# Minibinder against an ASCH domain-containing protein from Actinomycetes

Target (possibly one domain of the full protein): MWPRIGALRTLALGTPGELRATLNTLVLAGVKTATAGRLAEYAEEGEELEQVGERLVLVDDNDALAGVVEITGVEVVRFGDVPWEFARAEGEGDRSIEEWRAGHSAYWARLGTPVDDDTPIVCLRLRLVSGGEGGVASGDLGT

Starting binder: NPPADDPNDTPEERAFKRAMFERNQRMFAALGEALDRQEAELERTGAPEAAKEFVRRARRFMEAQYRRHLENPELFQ

Predicted complex (target, then binder):
């Protein structure tokens, strides 16, 4: 199960280190408004899908609050069917859905959880509700 | 300057690593532009100094990440 802070589930983006810190900064700046995960991870963790209106605590590598987000959309789609507008909302610099797929395929392969076009992906839309000043100011990996 | 190639990479691996580096450069550029717009809006509206300081800290943090990305891009992939 994913950790909770108070009544809220936590959201840990990417892998620990520079990737997580950068993805958190993108959310805190309003550039990143979407994130993707494997549906299989939910079963592995014993977690249900997020719901629209649910708030999550964005966390740093110490499981400390970096901010609070609200889920604004939840869809499960095949990896090969993830639409470009979702990939663009991830704010990660991709120029096309093909570039997004290549990057995410490599990411999941490196983690030992490879995906193919048929793999179910949870596409979350989200917005920043509050940016914990400590989270951005802490720059846990940048300071 | 992009990082030096790993001599054990295949041509395909080198091309992919270069593409990811360039993607992240675009990501940092977009982040910088967003922070510029936020700072300009806070100045225009006379926002509290705490809000302005928040954006300034986010920029310093992003600039440090950008430097580390130039030094070791694979940590960001």
């Amino acid at each position: 199960m994913w950790p909770r802070i108070g009544a809220l589930r936590t959201l840990a983006l990417g892998t620990p280190g520079e990737l997580r810190a950068t993805l958190n900064t993108l959310v805190l700046a309003g550039v990143k408004t979407a994130t993707a995960g494997r549906l299989a991870e939910y079963a592995e963790e014993g977690e249900e899908l997020e719901q629209v209106g649910e708030r999550l605590v964005l966390v740093d590598d110490n499981d400390a609050l970096a901010g609070v987000v609200e889920i604004t959309g939840v869809e499960v789609v095949r990896f090969g069917d993830v639409p470009w507008e979702f990939a663009r909302a991830e704010g990660e610099g991709d120029r096309s859905i093909e570039e997004w797929r290549a990057g995410h395929s490599a990411y999941w392969a490196r983690l030992g959880t490879p995906v193919d076009d048929d793999t179910p992906i949870v596409c979350l839309r989200l917005r920043l509700v509050s940016g914990g000043e400590g989270g951005v100011a802490s720059g846990d990996l940048g300071t | 300057n992009p990082p030096a190639d790993d001599p054990n990479d295949t041509p395909e691996e080198r091309a992919f690593k270069r593409a990811m580096f360039e993607r992240n450069q675009r990501m940092f550029a977009a982040l910088g532009e967003a922070l510029d717009r936020q700072e300009a809006e806070l100045e225009r509206t006379g926002a509290p100094e705490a809000a302005k300081e928040f954006v300034r800290r986010a920029r310093r943090f992003m600039e440090a990440q950008y430097r580390r990305h130039l030094e070791n891009p694979e940590l960001f992939q």

Structures and binding effects on this page were all computed, never measured, and any of them may be mistaken.

## The site

The binder's two helices lay across a groove on the target. One wall was helical, with small and greasy residues (A21, T22, T25, L26, A29) and an acid, E18, at one end. Beside it ran an acidic loop, E92 to D94, followed by R95 and, on a nearby helix, E99. A102, G103 and A106 formed a shallow patch, and a glycine-rich loop near V136 closed the far side.

In the starting design, binder helix 1 supplied F16, R23, R26, M27, F28, L31 and Q38. Helix 2 supplied F54, F61, Q65 and R68, and the C-terminal tail L75, F76 and Q77. Each mutant below was built on the current lead.

## F54I, R68A

After F54I and R68A, the predicted affinity for the target was about the same, so the starting design stayed the current lead. On helix 2, F54 had packed on the target's V136, and I54 held no steady contact. R68 had paired with E18, and A68 hardly reached it. Binder F76 picked up packing on T22, which may have offset part of the loss.

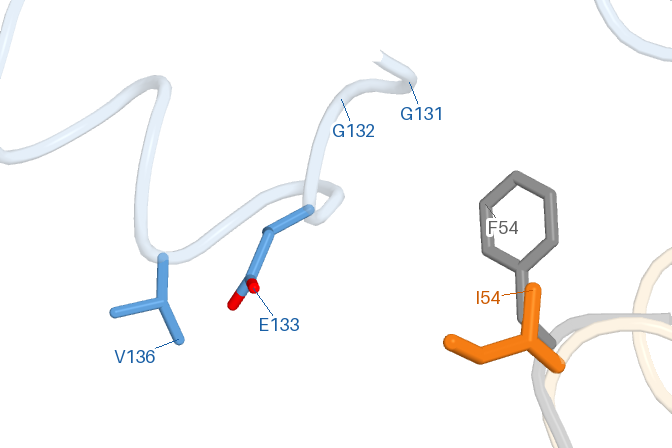
Close-up of F54I near target residues G131, G132, E133 and V136, with the old side chain in gray, the new one in orange and the target in blue. Each close-up shows one of several predicted models, with close polar atoms joined by dashes; the discussion ignores those that don't recur across predictions.

## A4V, A19S, L75D

The binder bearing A4V, A19S and L75D was predicted to engage the target more tightly than the current lead did, and it became the new lead. Positions 4 and 19 touched nothing on the target before or after. In the tail, L75 had packed on E18 and shared a backbone H-bond with L19; D75 kept only the packing. An acid beside E18 is no obvious gain, so the contacts don't explain this result.

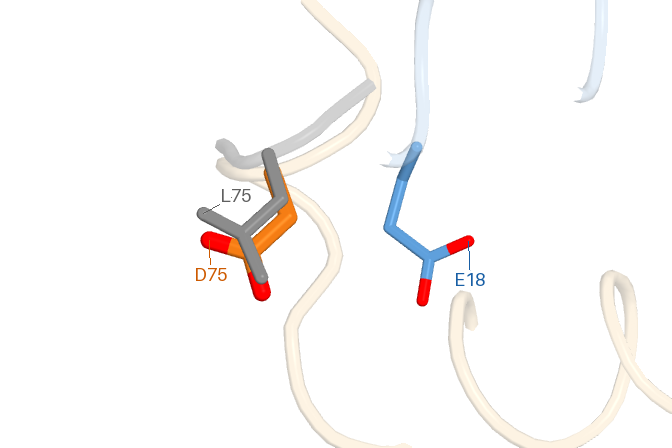
Close-up of L75D beside target residue E18.

## L35F, F61K, R68Y

Here's what L35F, F61K and R68Y did to this binder, as modelled: they left affinity about unchanged, and the current lead stayed. On helix 1, L35 had packed on A29, and F35 covered T25 as well. On helix 2, F61 had packed on A21, while K61 only grazed T25. Y68 still lay against E18 but lost R68's salt bridge. The wider contact of F35 may have balanced the losses.

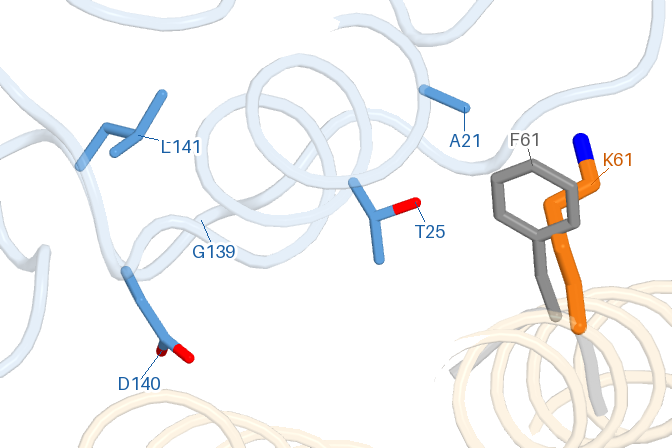
Close-up of F61K near target residues A21, T25, G139, D140 and L141.

## L31Q, F61Y, R68F

Summary line: L31Q, F61Y, R68F and binding to the target. Predicted direction: sharply downward. The current lead was kept. Q31, on helix 1, still touched T25 and L26 as L31 had, but a polar side chain probably suits greasy L26 less well. On helix 2, Y61 left A21 for V136 and L141, and F68 packed on E18 without R68's charge pairing. The three effects can't be separated.

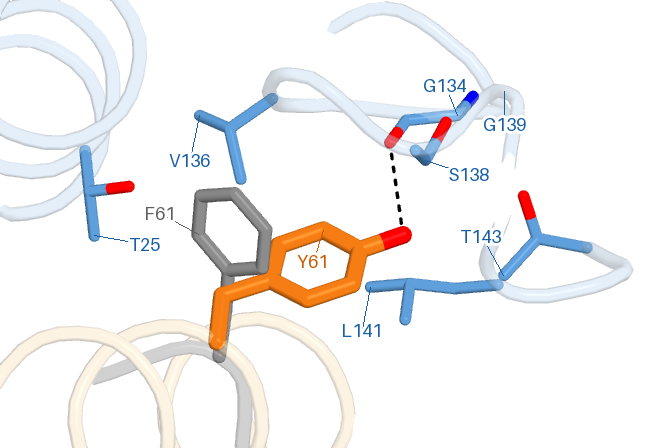
Close-up of F61Y near target residues T25, G134, V136, S138, G139, L141 and T143.

## R23N, R26D, R60M

Comment attached to R23N, R26D and R60M: predicted to hurt binding badly, so the current lead stayed. On helix 1, R23 had formed a salt bridge with E92 and an H-bond to its backbone. R26 had paired with E99 and bonded to the backbone of G93. R60, on helix 2, had no steady contact. The mutant's placement was too uncertain to read new contacts. Putting a negative charge among acids probably counted against it.

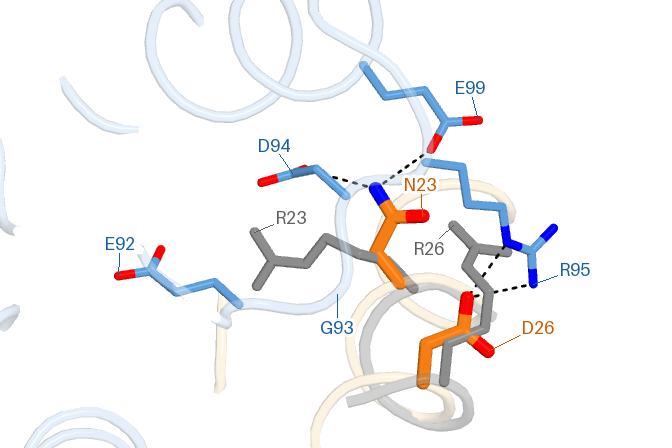
Close-up of R23N and R26D near target residues E92, G93, D94, R95 and E99.

## M27E, A30V, F61N

After M27E, A30V and F61N, the predicted affinity was much lower, and the current lead held. M27, mid-helix 1, had packed on T22, L26 and E92. E27 lost T22 and set an acid against E92, a likely source of repulsion. V30 packed on V31, which A30 had only brushed, and N61 dropped F61's contact with A21.

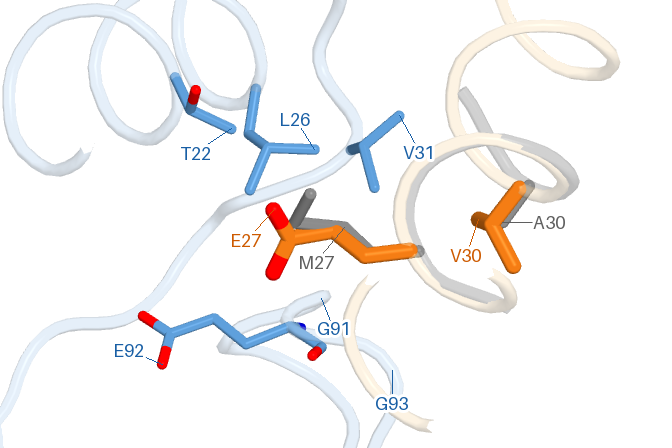
Close-up of M27E and A30V near target residues T22, L26, V31, G91, E92 and G93.

## R23K, F61I, R68K

The binder bearing R23K, F61I and R68K was predicted to engage the target about as tightly as the current lead did, which therefore stayed. K23 kept the H-bond to the backbone of E92 but not the salt bridge. K68 kept its salt bridge with E18, and I61 gave up A21 for a faint touch on T25. Both lysines preserved the positive charge, which plausibly helped the mutant hold level.

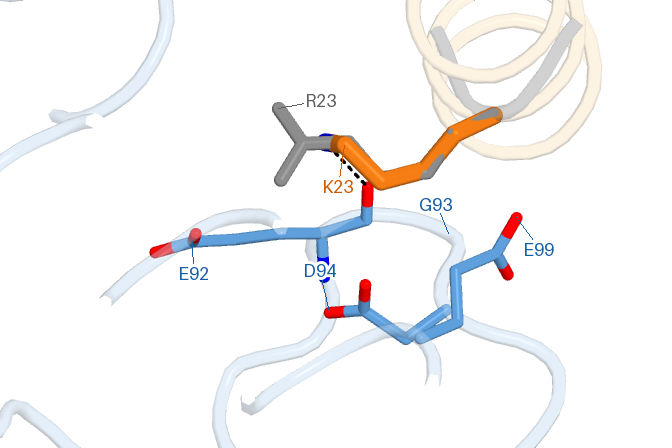
Close-up of R23K near target residues E92, G93, D94 and E99.

## M27N, A34I, F61M

Here's what M27N, A34I and F61M did to this binder, as modelled: they lowered affinity severely, and the current lead stayed. N27 gained H-bonds to the backbone of E92 and G93 but lost M27's packing on T22 and L26. Swapping a greasy side chain for a polar one there was probably costly. On helix 1, I34 packed on V31; on helix 2, M61 barely reached T25. Binder F28 also came away from T22.

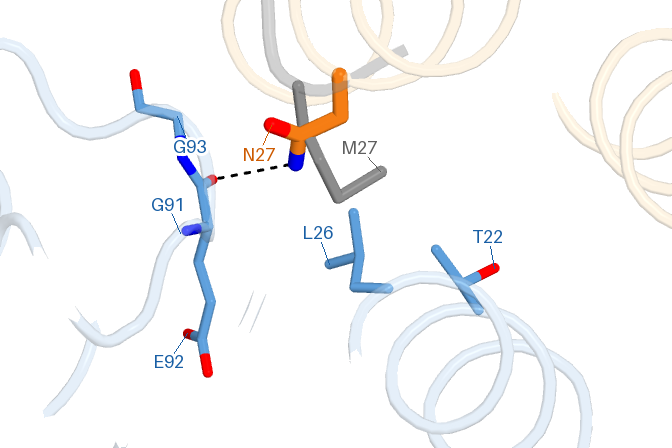
Close-up of M27N near target residues T22, L26, G91, E92 and G93.

## F16K, R23M, Q65M

Summary line: F16K, R23M, Q65M and binding to the target. Predicted direction: steeply downward, with the current lead unchanged. F16, early in helix 1, had packed on A102, G103 and A106. R23 had held the acidic loop, and Q65, on helix 2, had bonded to T25 and to the backbone of A21. The model gave no dependable placement for the mutant. M23 has no charge to offer E92, a likely part of the loss.

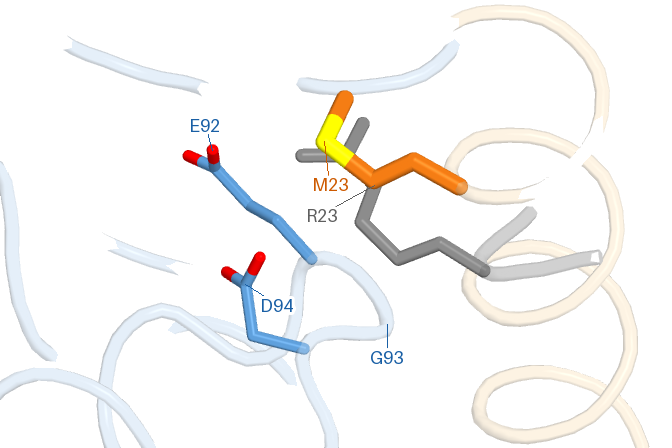
Close-up of R23M near target residues E92, G93 and D94.

## R23E, L31I, D75E

Comment attached to R23E, L31I and D75E: expected to hurt binding badly. The current lead was kept. R23's salt bridge with E92 gave way to an acid facing acids, which probably repelled. L31 had packed on T25 and L26, and D75 on E18, but the mutant's own contacts were too uncertain to describe.

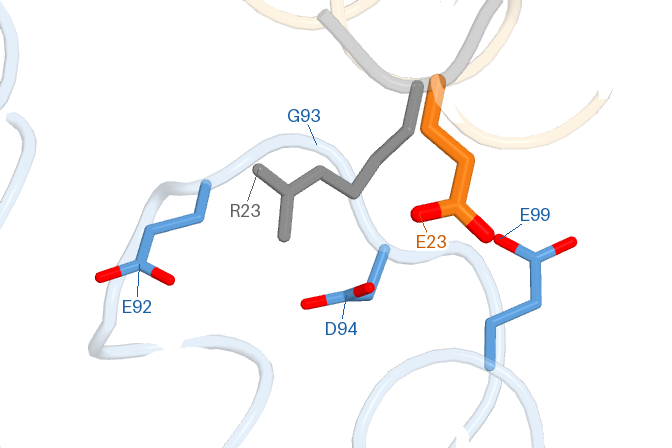
Close-up of R23E, laid onto the earlier design's pose, near target residues E92, G93, D94 and E99.

## A34V, F76M

After A34V and F76M, the predicted affinity was far lower, so the current lead stayed. V34 packed on V31, where A34 had made only light contact with A29 and V31. In the tail, M76 kept F76's packing on E18 and added T22, while D75 lost E18. The gained contacts don't explain the drop; extra bulk at 34 may have crowded the fit.

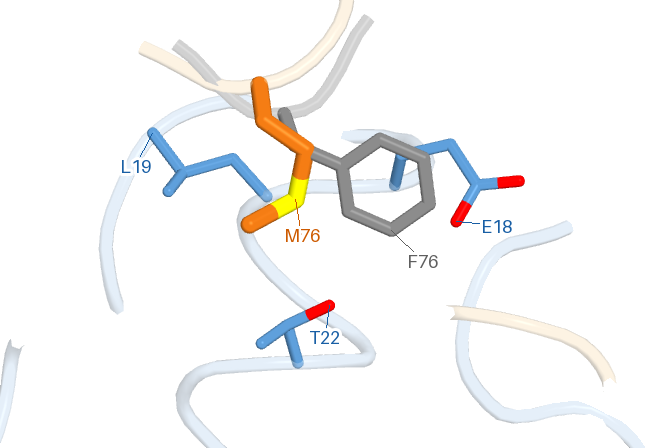
Close-up of F76M near target residues E18, L19 and T22.

## R26W, A58H, D75N

The binder bearing R26W, A58H and D75N was predicted to engage the target less tightly than the current lead did, and it was dropped. W26 packed on G93 and R95 but lost R26's H-bond to the backbone of G93 and its salt bridge with E99. On helix 2, H58 packed on L28, though F61 left A21. N75 regained the backbone H-bond with L19. An uncharged W can't replace the pairing with E99, which may have mattered.

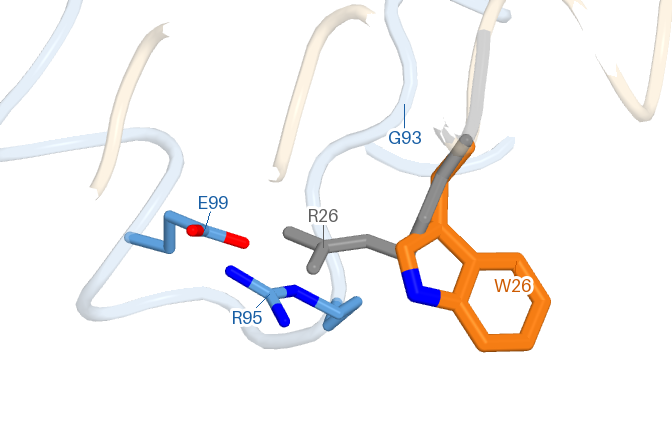
Close-up of R26W near target residues G93, R95 and E99.

## F61Y, Q65E, F76V

Here's what F61Y, Q65E and F76V did to this binder, as modelled: they cut affinity heavily, and the current lead stayed. The whole pose shifted. E65 lost Q65's H-bonds to T25 and the backbone of A21 and sat near E18, where like charges probably repelled. Y61 moved from A21 to V136, and V76 lost F76's contact with E18.

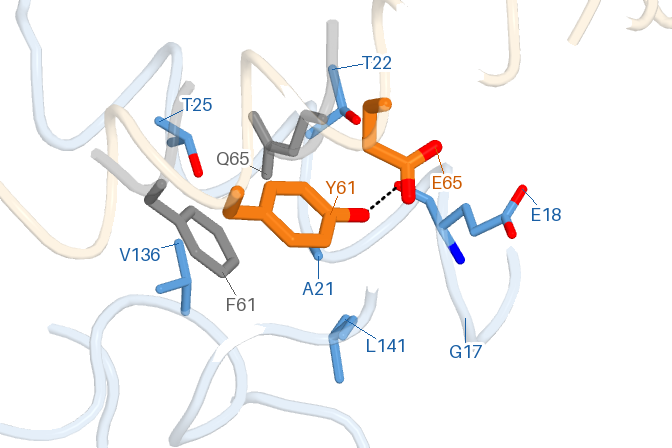
Close-up of F61Y and Q65E near target residues G17, E18, A21, T22, T25, V136 and L141.

## A34S, E39A

Summary line: A34S, E39A and binding to the target. Predicted direction: upward. This mutant became the current lead. S34 made the same light contact with A29 and V31 as A34 had, and position 39, further along helix 1, touched nothing either way. The contacts don't explain the gain.

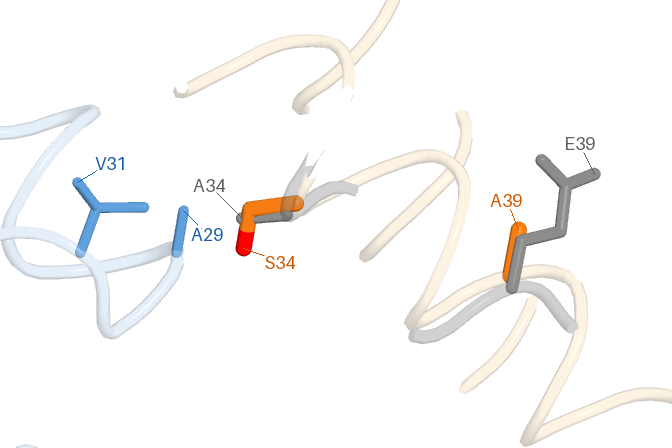
Close-up of A34S and E39A near target residues A29 and V31.

## E22A, A58L, M62A

Comment attached to E22A, A58L and M62A: predicted to help binding, so this mutant took over as the current lead. L58, on helix 2, packed on L28 and A29, where A58 had made no steady contact. A larger greasy side chain probably suits that surface. Positions 22 and 62 had no steady contact before or after, so their share is unknown.

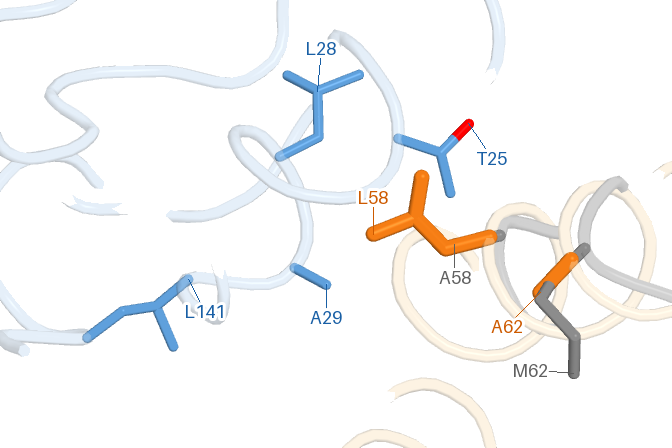
Close-up of A58L and M62A near target residues T25, L28, A29 and L141.

## R23K, L35K, Q38M

After R23K, L35K and Q38M, the predicted affinity was far lower, and the current lead stayed. K23 again kept the backbone H-bond to E92 without the salt bridge. K35 lost L35's packing on A29, probably because a charged side chain suits that greasy spot poorly. M38 packed on A29 but gave up Q38's H-bond to its backbone, while S34 gained one there.

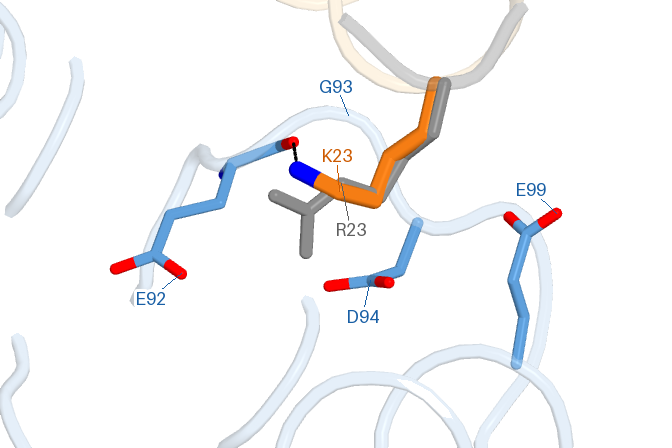
Close-up of R23K near target residues E92, G93, D94 and E99.

## N24Q, M27W, F54Y

The binder bearing N24Q, M27W and F54Y was predicted to engage the target far less tightly than the current lead did, which was kept. On helix 1, W27 swapped M27's contact with L26 for L19 and bonded to the backbone of E92, while Q24 lost N24's light touch on E92. Y54 bonded to the backbone of L28 but lost F54's packing on V136. F16 also left G103. With contacts both won and lost, the size of the drop isn't explained.

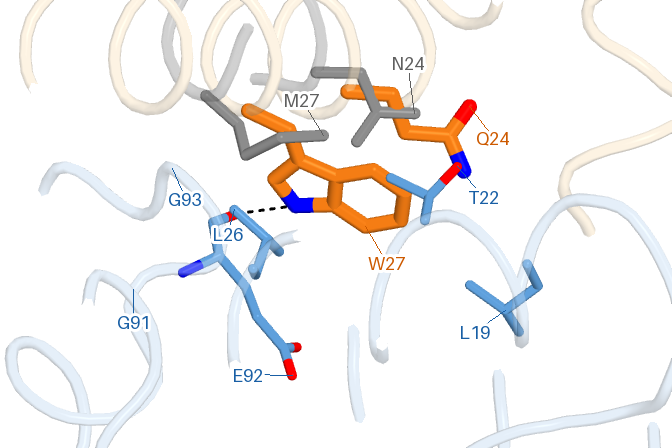
Close-up of M27W and N24Q near target residues L19, T22, L26, G91, E92 and G93.

## R26N, L58N

Here's what R26N and L58N did to this binder, as modelled: they kept affinity about unchanged, so the current lead stayed. N26 retained the H-bond to the backbone of G93 but lost the salt bridge with E99. N58 only skimmed T25, L28 and A29. R23 newly packed on E99, which may have made up some of the difference.

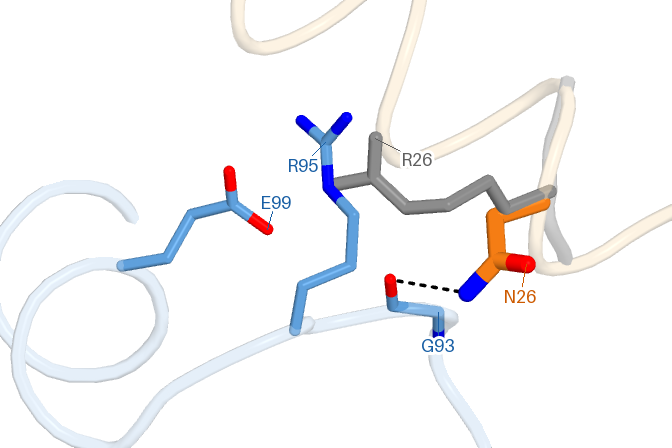
Close-up of R26N near target residues G93, R95 and E99.

## The overall best

The best design was the E22A, A58L, M62A mutant, which also carried A4V, A19S, A34S, E39A and L75D. It was predicted to bind far better than the starting design.

Final binder: NPPVDDPNDTPEERAFKRSMFARNQRMFAALGESLDRQAAELERTGAPEAAKEFVRRLRRFAEAQYRRHLENPEDFQ

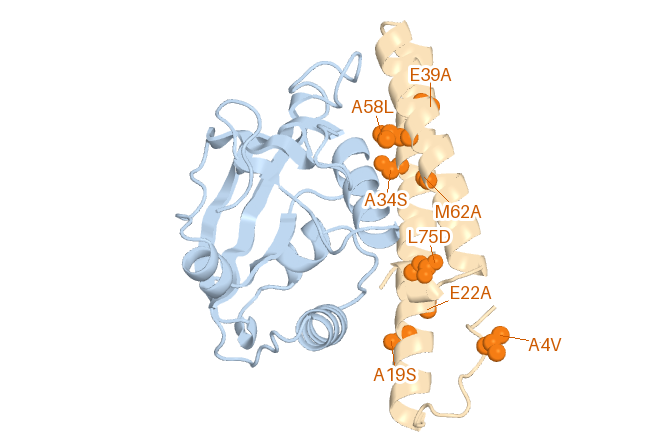
The whole final complex, with the target in pale blue, the binder in pale orange and the side chains that differ from the start as orange spheres.

## What this target wants from a binder

Every mutant combined mutations, so these lessons are leanings in the predictions, not proven rules.

The predictions favor a positive charge at 23, facing E92 and D94. N, M and E there all came with heavy losses; K held level once and fell once in other company. Position 26 looked more forgiving: N was tolerated alongside L58N, W came with a loss, and D with a large one.

Along the helical wall, M27 and L31 are best kept, since every replacement tried at either sat in a much weaker mutant. Position 35 accepted F in a neutral mutant, but K came with a large loss. L at 58 arrived with a gain, yet N later matched it, so its value is unsettled. Small residues are favored at 34, where S came with a gain and both V and I with large losses.

F16, Q38 and Q65 are also worth keeping, as their few replacements all came with heavy losses. So did both changes to F76. F54 tolerated I in one mutant, while Y came with a large loss in another.

Positions 61 and 68 gave mixed results. K and I at 61 appeared in neutral mutants, as did A, Y and K at 68, so neither F61 nor the R68 pairing with E18 looked essential. At 75, D came with a gain, while E and N came with losses.

The predictions advise most against new acids facing E18 or the E92 to D94 loop, and against polar or charged side chains replacing greasy ones on the helical wall.